# Reading a Nanobody's Interface with a Resolvase

The target is a resolvase from Bacillota, and the sequence shown may be only one domain of it.

Target sequence: MTTEELYELQEDGNLGYACVYKKGDNGIHTDYMFPMTAENIANFIGKNAYTADKIIMTDMCDRLICESIYGGFIMTCPNQKLCRDIIPHLAPIQQGEKEPKDFPVATREEMEALWHSEEEAVMQAEFRML

Starting nanobody, numbered straight along the chain: EVKLVESGGGLVQPGGSLRLSCAASGSIRRFRIVGWYRQTPGKQRDLVADIFRNGHIVYGDSVKGRFTISRDNTKNTVYLQMNSLKPEDTAVYYCYGHYMFGDNYWGQGTQVTVSS

Predicted structure:
């Protein structure tokens, strides 16, 4: 993703982590970041349904948002409203009636590199003002 | 600067138990995920266990029910209790940490050998 796209993703709000545990990676997780809306969660689960054993999604404070097992057929979401909002988006994908929709997804490395660069720029600006 | 140092590896008989420790040189509370991975020669590293800062735990399928991960934030230490050990558990065990807003860290590894 470009730097502008990463800023847009961050400014959409509800940014969180998705940790994907794939069979082909011997259970080693790969981390992604995106806004944790019901639609994004459903499409992400659907896109990874055939390759991921488990997906753990958290907010930026590492609170659980959603755990998905077997392409979301087993789903644990502490927020019941969010759970209800995910189902209409996910069920058609699970039934083969709808393909998962593409949407912007960052790798953890891309987003953290952006934050590292921002932290350095802020510290330098504050130092110059003194 | 964070260093991860494993200890507690060794030789043990099948069916035995072993406890691994991983001491961090910095605050372990800054890790989003801490865990244990293992590797045999010529193979990729395998997940043994991940523990999230919020306490959520993921185990590798081959160790579920036999191994228990825990952390002690006051001691900056992560533990792996290994019970009912099998020859297939023979590997180098690595402590792993995903630092919040930072790099992944790996320990140097500790050998575990399960043999009669």
């Amino acid at each position: 993703m470009t730097t502008e796209e990463l800023y847009e993703l961050q400014e959409d709000g509800n940014l969180g982590y998705a940790c994907v545990y794939k069979k082909g990676d011997n259970g080693i997780h790969t981390d992604y970041m995106f806004p944790m809306t019901a639609e994004n969660i459903a499409n992400f689960i659907g896109k990874n349904a055939y390759t991921a054993d488990k997906i753990i999604m958290t907010d930026m404070c590492d609170r659980l948002i959603c755990e998905s097992i077997y392409g979301g057929f087993i789903m644990t979401c502490p927020n019941q409203k969010l759970c209800r909002d995910i189902i209409p988006h996910l069920a058609p994908i699970q039934q083969g009636e709808k393909e998962p929709k593409d949407f912007p997804v960052a790798t953890r490395e891309e987003m953290e590199a952006l934050w590292h660069s921002e932290e350095e720029a802020v510290m330098q600006a504050e130092f110059r003002m003194l | 600067e964070v260093k991860l140092v494993e200890s507690g590896g060794g030789l043990v008989q099948p069916g035995g138990s072993l406890r691994l420790s991983c001491a961090a040189s910095g605050s372990i509370r800054r890790f989003r995920i801490v865990g244990w991975y293992r590797q045999t020669p010529g193979k990729q590293r395998d997940l043994v266990a991940d523990i999230f800062r919020n306490g959520h735990i993921v185990y590798g399928d081959s160790v579920k029910g036999r191994f228990t991960i825990s952390r002690d934030n006051t001691k900056n230490t992560v533990y792996l209790q290994m019970n009912s050990l099998k020859p297939e558990d023979t590997a180098v065990y690595y402590c792993y940490g995903h630092y919040m807003f930072g790099d992944n860290y790996w320990g140097q590894g500790t050998q575990v050998t399960v043999s009669s």

Everything below about structures and outcomes is computed: a mutant counts as stronger or weaker because of its predicted interface, not because anyone measured its affinity.

## Inside CDR2

Suppose someone swapped in D to V at position 50 and V to L at position 58. Would that be an upgrade for binding?

Prediction: No, a downgrade. Both positions sit in CDR2, the binder's second loop. In the working design, D50 hydrogen-bonds to the target's Y21, while V58 rests against the target's Y21 and I56. The mutant has no reliably modelled pose, so its new contacts can't be read. One inference is that valine, having no polar group, cannot replace the hydrogen bond to Y21. The share owed to the leucine is unknown. The starting sequence remains the working design.

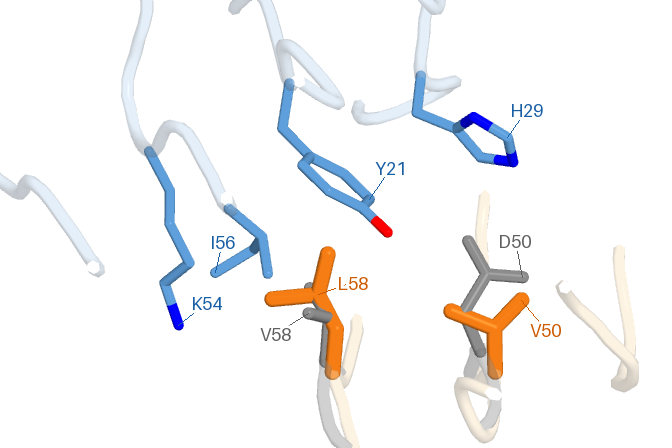
The mutations V to L at position 58 and D to V at position 50, with the mutant laid onto the earlier design's pose; the old side chains are gray, the new ones orange, and the target's Y21, H29, K54 and I56 blue. Throughout, dashed lines are the polar contacts of just the one model drawn; the description keeps to bonds found in a majority of the models.

Claim: the mutant with R to L at position 53 and V to W at position 58 and the working design bind the target about equally. True or false?

Prediction: False; the mutant binds worse. In CDR2, R53 forms a salt bridge with the target's D62 and also lies against it. V58 is the small greasy residue next to the target's Y21 and I56. The model gives no dependable placement for either replacement. Leucine carries no charge, so it probably cannot make up for the lost pairing with D62, though the much larger tryptophan may matter too. Neither mutation is kept.

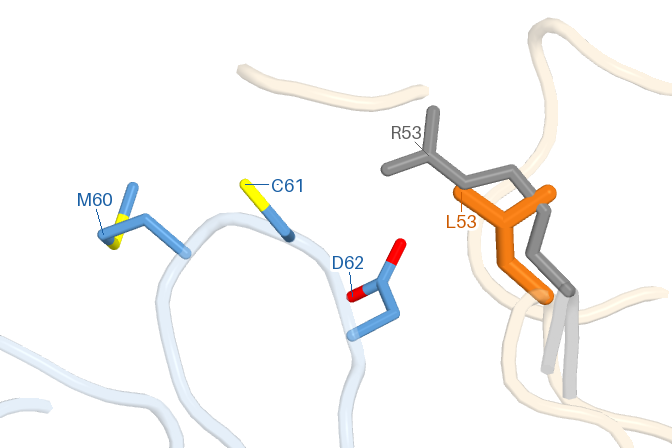
The mutation R to L at position 53, with the mutant laid onto the earlier design's pose, near the target's M60, C61 and D62.

## CDR2 and the CDR3 Tip

Would you expect R to E at position 53 and F to V at position 101 to loosen this binder's hold on the target?

Prediction: Yes, it loosens, and by a large margin. R53 is the CDR2 arginine paired with the target's D62. F101, in CDR3, stacks its bulk against the target's W115. No trustworthy pose emerges for the mutant. The likely trouble at position 53 is charge: glutamate is negative, as is D62, so attraction would turn into repulsion. How much the valine adds cannot be separated out. The working design stands.

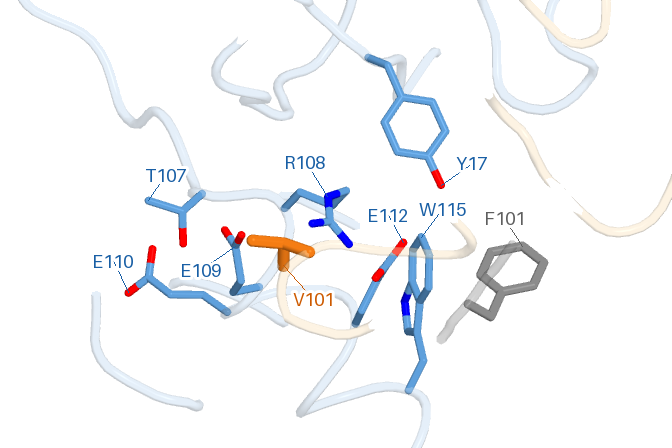
The mutation F to V at position 101, with the mutant laid onto the earlier design's pose, near the target's Y17, R108, E112 and W115.

Should F to D at position 52 and F to Y at position 101 go into the affinity-maturation round?

Prediction: No; together they seem to undermine binding badly. F52 belongs to CDR2 and packs against the target's C19 and I56, while F101 reaches W115 from CDR3. The mutant's interface is too uncertain to list new contacts. A charged aspartate is presumably a poor stand-in for phenylalanine beside greasy I56. The tyrosine is a milder change on paper, but the pair was only modelled together. Both positions stay phenylalanine.

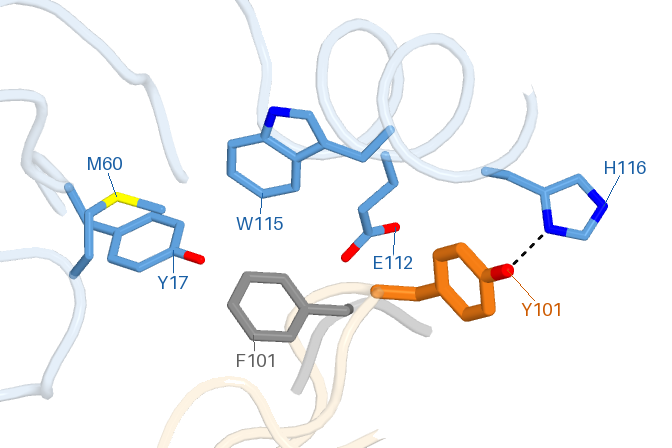
The mutation F to Y at position 101, near the target's Y17, M60, E112, W115 and H116.

Evaluate the effect of R to Y at position 53 and F to W at position 101 on the affinity of the binder for the target.

Prediction: Affinity decreases, and the drop is large. The working design uses R53 for its salt bridge to the target's D62 and F101 for packing on W115. With the mutations in place, the modelled pose cannot be relied on. Tyrosine is polar and aromatic but has no positive charge, which may be what D62 calls for. Tryptophan keeps a ring at position 101, yet its own effect stays hidden behind the paired change. Nothing is carried forward.

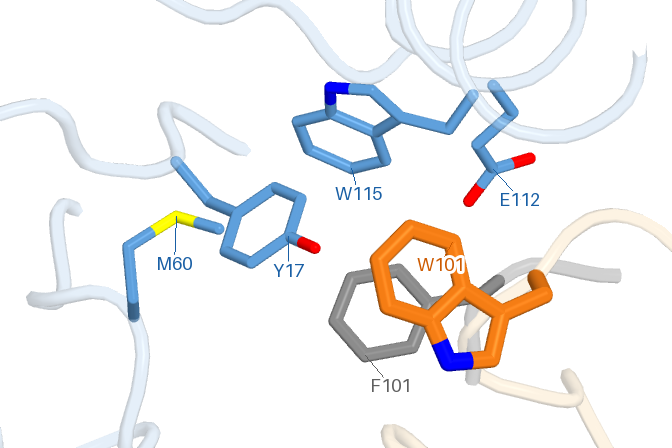
The mutation F to W at position 101, near the target's Y17, M60, E112 and W115.

## Position 50 with CDR1 and CDR3

True or false: R to S at position 32 and D to W at position 50 make the binder a weaker binder of the target.

Prediction: True, it becomes much weaker. R32, in CDR1, forms a salt bridge with the target's D31 and packs on Y17 and D62. D50, in CDR2, holds its hydrogen bond to Y21. The mutant yields no pose firm enough to show what replaces them. Serine is short and uncharged, so the pairing with D31 is probably gone. The bulky tryptophan might also crowd its site, and the two effects are not separated. The working design is unchanged.

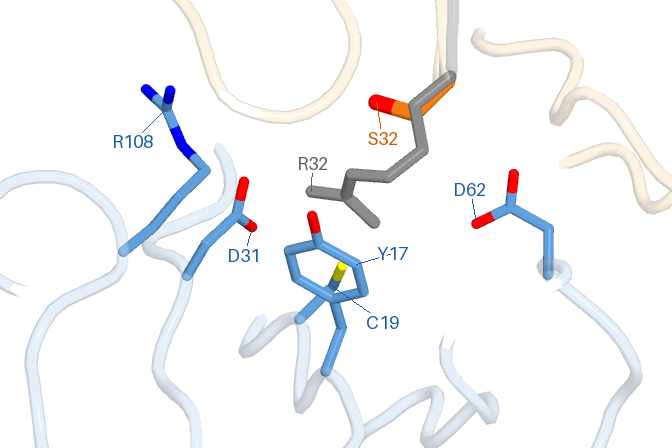
The mutation R to S at position 32, with the mutant laid onto the earlier design's pose, near the target's Y17, C19, D31, D62 and R108.

Suppose someone swapped in D to E at position 50 and Y to W at position 96. Would that be an upgrade for binding?

Prediction: No, a downgrade, and a large one. D50 hydrogen-bonds to the target's Y21, and Y96, in CDR3, packs on the target's H29. The model cannot settle the mutant's interface. Glutamate has the same charge as aspartate but a longer side chain, so size, not just charge, may matter at position 50. Tryptophan at position 96 is a second possible cause that this mutant cannot rule out. D50 and Y96 both stay.

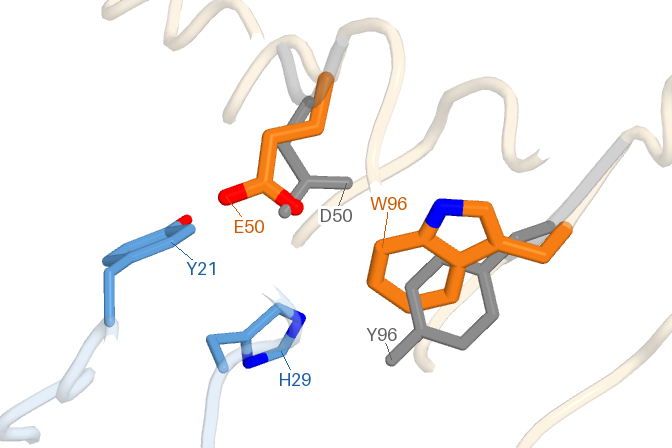
The mutations D to E at position 50 and Y to W at position 96, with the mutant laid onto the earlier design's pose, near the target's Y21 and H29.

## Within CDR3

Claim: the mutant with F to K at position 101 and N to Y at position 104 and the working design bind the target about equally. True or false?

Prediction: False; the mutant binds worse. Both residues lie in CDR3: F101 packs on the target's W115, and N104 hydrogen-bonds to the target's R108. Where the new side chains end up is not predicted with any certainty. Tyrosine is much larger than asparagine, so it may not fit where the small amide met R108. Whether lysine at position 101 helps or harms cannot be told from this pair. Both mutations are dropped.

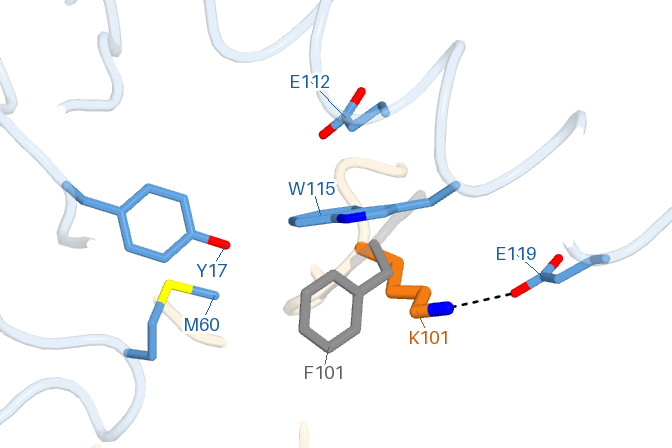
The mutation F to K at position 101, near the target's Y17, M60, E112, W115 and E119.

## CDR2 Again

Would you expect D to S at position 50 and R to L at position 53 to loosen this binder's hold on the target?

Prediction: Yes, it loosens greatly. The two CDR2 residues do different jobs: D50 hydrogen-bonds to the target's Y21, and R53 forms the salt bridge with the target's D62. The mutant's pose is again too doubtful to interpret. Both mutations remove a charge, and the loss at position 53 would plausibly leave D62 without its partner. Serine could still hydrogen-bond, so its part in the drop is less clear. The starting sequence is still the working design.

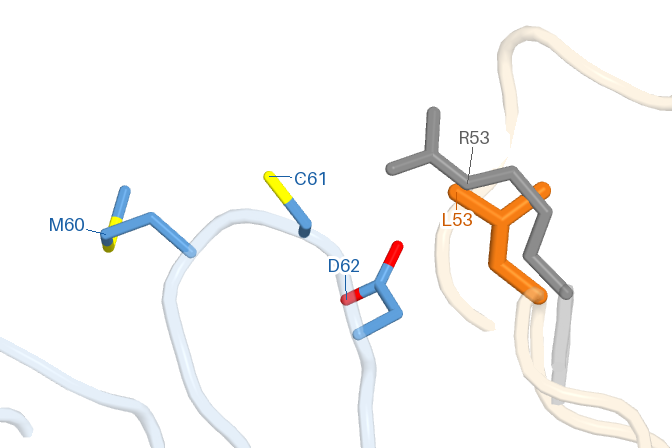
The mutation R to L at position 53, with the mutant laid onto the earlier design's pose, near the target's M60, C61 and D62.

Should N to G at position 54 and V to I at position 58 go into the affinity-maturation round?

Prediction: Yes; together they seem to boost binding by a large margin. In the working design, N54 packs on the target's D62 and its side chain hydrogen-bonds to D62's backbone. G54 instead joins D62 backbone to backbone. I58 keeps V58's contacts with Y21 and I56 and adds one with K54. The whole pose shifts: F52 gains packing on T58 and R53 a hydrogen bond to M60's backbone, while L47 gives up its backbone hydrogen bond to N26. Isoleucine's slightly larger greasy surface may help, but the two mutations are not separated. Both G54 and I58 join the working design.

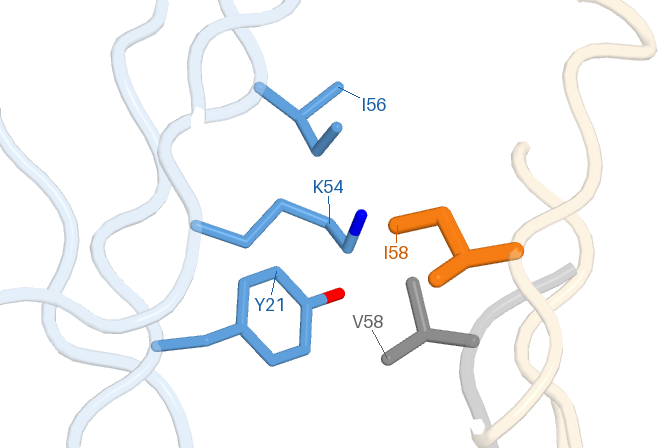
The mutation V to I at position 58, near the target's Y21, K54 and I56.

## CDR1 and Y96

Evaluate the effect of R to G at position 32 and Y to I at position 96 on the affinity of the binder for the target.

Prediction: Affinity decreases, again by a large amount. R32 now forms salt bridges with two target residues, D31 and D62, and packs on Y17 and D62. Y96 makes only slight contact with the target's H29. The mutant's own contacts cannot be modelled with confidence. Glycine has no side chain to offer those two acids, a plausible reason for the fall, although the loss of tyrosine's ring is tested at the same time. R32 and Y96 remain.

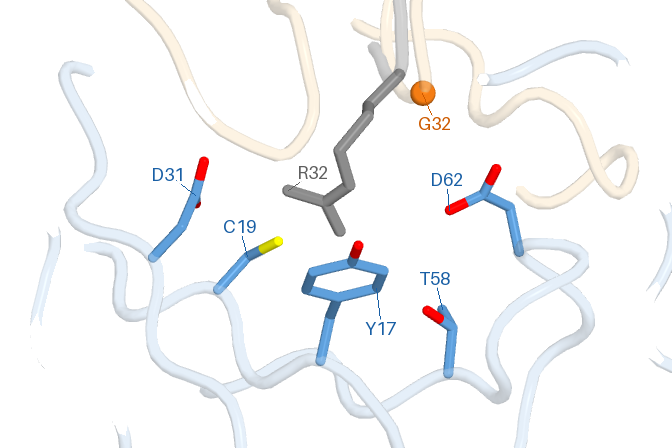
The mutation R to G at position 32, near the target's Y17, C19, D31, T58 and D62.

## CDR2 and CDR3 Together

True or false: H to Y at position 56 and F to P at position 101 make the binder a weaker binder of the target.

Prediction: False, it becomes a stronger binder, by a clear margin. In CDR2, H56 packs on the target's I56 and L64; Y56 keeps both, then adds packing and a hydrogen bond to E67. In CDR3, F101 packs on E112 and W115, whereas P101 only grazes R108, M111 and E112. R53 also loses its hydrogen bond to M60's backbone. An aromatic side chain with a polar group seems suited to a patch that is part greasy, part acidic, but histidine fits that description too, so the credit stays shared. Y56 and P101 are carried forward.

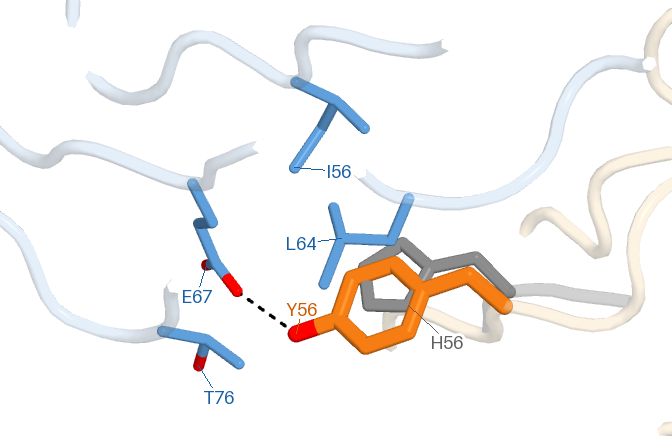
The mutation H to Y at position 56, near the target's I56, L64, E67 and T76.

Suppose someone swapped in I to L at position 58 and H to Y at position 98. Would that be an upgrade for binding?

Prediction: No, more of a wash. L58 holds on to the target's Y21 and I56 and picks up K54. In CDR3, Y98 keeps H98's packing on H29 and hydrogen bond to D31, and adds packing on D31. Elsewhere, R30 gains packing on E119, and the side chains of Q44 and R53 gain hydrogen bonds to the backbones of G24 and M60, but Y96 loses its packing on H29. Leucine and isoleucine are similar in size and greasiness, which may be why so little changes. With no clear gain, the working design keeps I58 and H98.

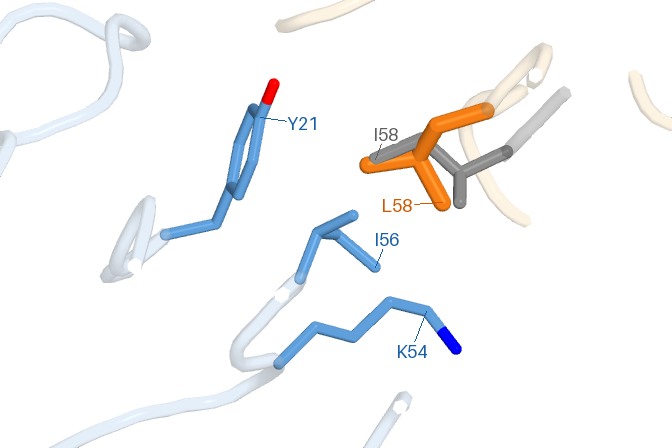
The mutation I to L at position 58, near the target's Y21, K54 and I56.

Claim: the mutant with G to S at position 54 and P to F at position 101 and the working design bind the target about equally. True or false?

Prediction: False; the mutant binds worse. This happens even though both sites gain contacts. S54 packs on the target's D62 and R63, and its side chain hydrogen-bonds to D62's backbone, replacing G54's backbone pairing. F101 packs on R108, and its backbone hydrogen-bonds to D31. Meanwhile I33 lets go of H29, Y37 of I28, and F52 of T58. Those packing losses may outweigh the local gains, though the contacts alone don't prove it. G54 and P101 stay.

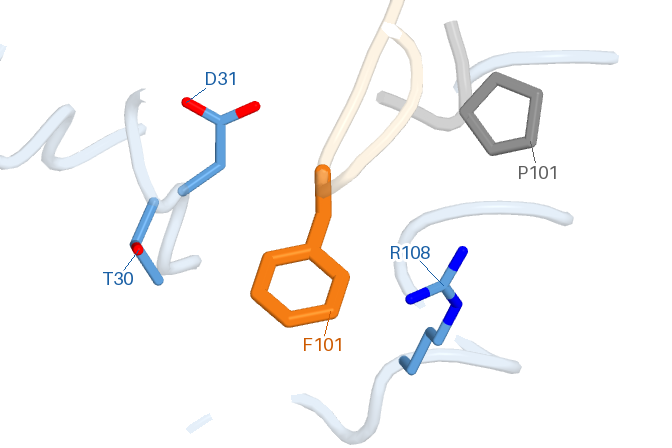
The mutation P to F at position 101, with the old binder laid onto the new pose, near the target's T30, D31 and R108.

Would you expect Y to H at position 56 and P to D at position 101 to loosen this binder's hold on the target?

Prediction: No, it tightens it, by a clear margin. H56 gives up tyrosine's packing on the target's E67 but keeps the hydrogen bond to E67 and the packing on I56 and L64. D101 makes only a faint contact with W115. D50 gains packing on Y21, while D61 now lies near the target's D53, a like-charge pairing that should not help. These contacts do not clearly explain the gain, and the two mutations are not separated. The working design now has H56 and D101, alongside G54 and I58.

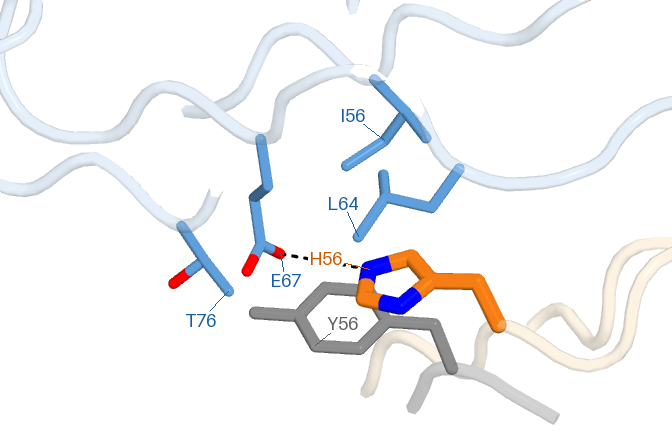
The mutation Y to H at position 56, near the target's I56, L64, E67 and T76.

Should H to Y at position 56 and M to R at position 100 go into the affinity-maturation round?

Prediction: No; together they seem to undermine binding. Y56 keeps every contact of H56 and regains packing on the target's E67. In CDR3, R100 packs on W115, which M100 hardly met. But L47 and D50 both lose their packing on Y21, even as the awkward closeness of D61 and D53 disappears. The lost support around Y21 may cost more than the new contacts bring, and which mutation causes it is unknown. H56 and M100 stay.

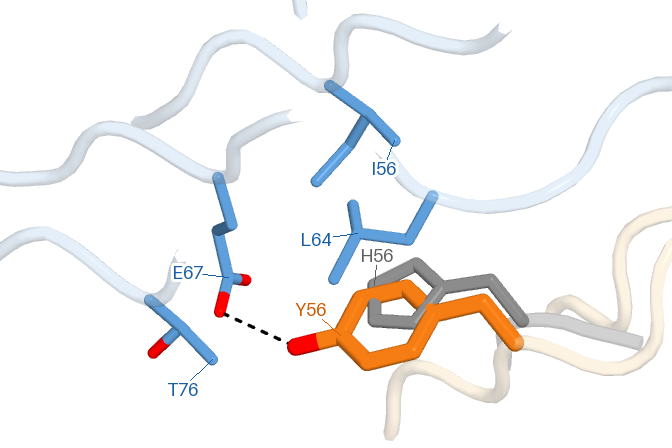
The mutation H to Y at position 56, near the target's I56, L64, E67 and T76.

## The Best Design and Its Lessons

The best design overall is the one carrying G54, I58 and D101, with H56 as at the start. Its predicted binding is far stronger than the starting sequence's.

Final sequence: EVKLVESGGGLVQPGGSLRLSCAASGSIRRFRIVGWYRQTPGKQRDLVADIFRGGHIIYGDSVKGRFTISRDNTKNTVYLQMNSLKPEDTAVYYCYGHYMDGDNYWGQGTQVTVSS

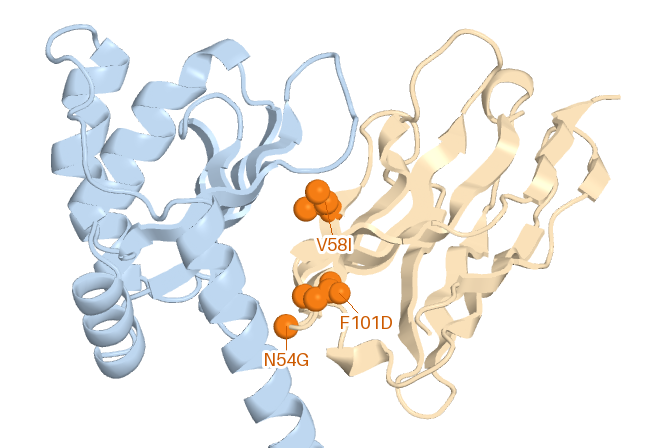
The whole final complex, with the target in pale blue, the binder in pale orange, and the side chains that differ from the start as orange spheres.

What does this target want from a binder? The predictions favor positive charge facing its acids. Keep arginine at position 32 for D31 and D62, and at position 53 for D62; every uncharged or negative replacement tried there lost, though always alongside another mutation.

They also favor aspartate at position 50, beside Y21. Valine, tryptophan, glutamate and serine all appeared in weaker mutants, so neither charge nor polarity alone seems enough.

Over the target's greasy strand residues, keep phenylalanine at position 52 and a medium-sized greasy residue at position 58. Isoleucine is the safest choice; leucine was neutral in one pair and part of a loss in another. At position 56, histidine and tyrosine can both reach I56, L64 and E67, and each appears in stronger and weaker designs. At position 54, glycine, meeting D62 through its backbone, is favored over asparagine or serine, with the usual doubt about paired mutations.

In CDR3, keep tyrosine at position 96 near H29. Position 98 seems to accept histidine or tyrosine. Position 101 does not appear to need a large ring against W115: proline and then aspartate came with gains, though neither was tested alone. Above all, avoid trading packing around Y21, I28 and H29 for extra contacts at the edge.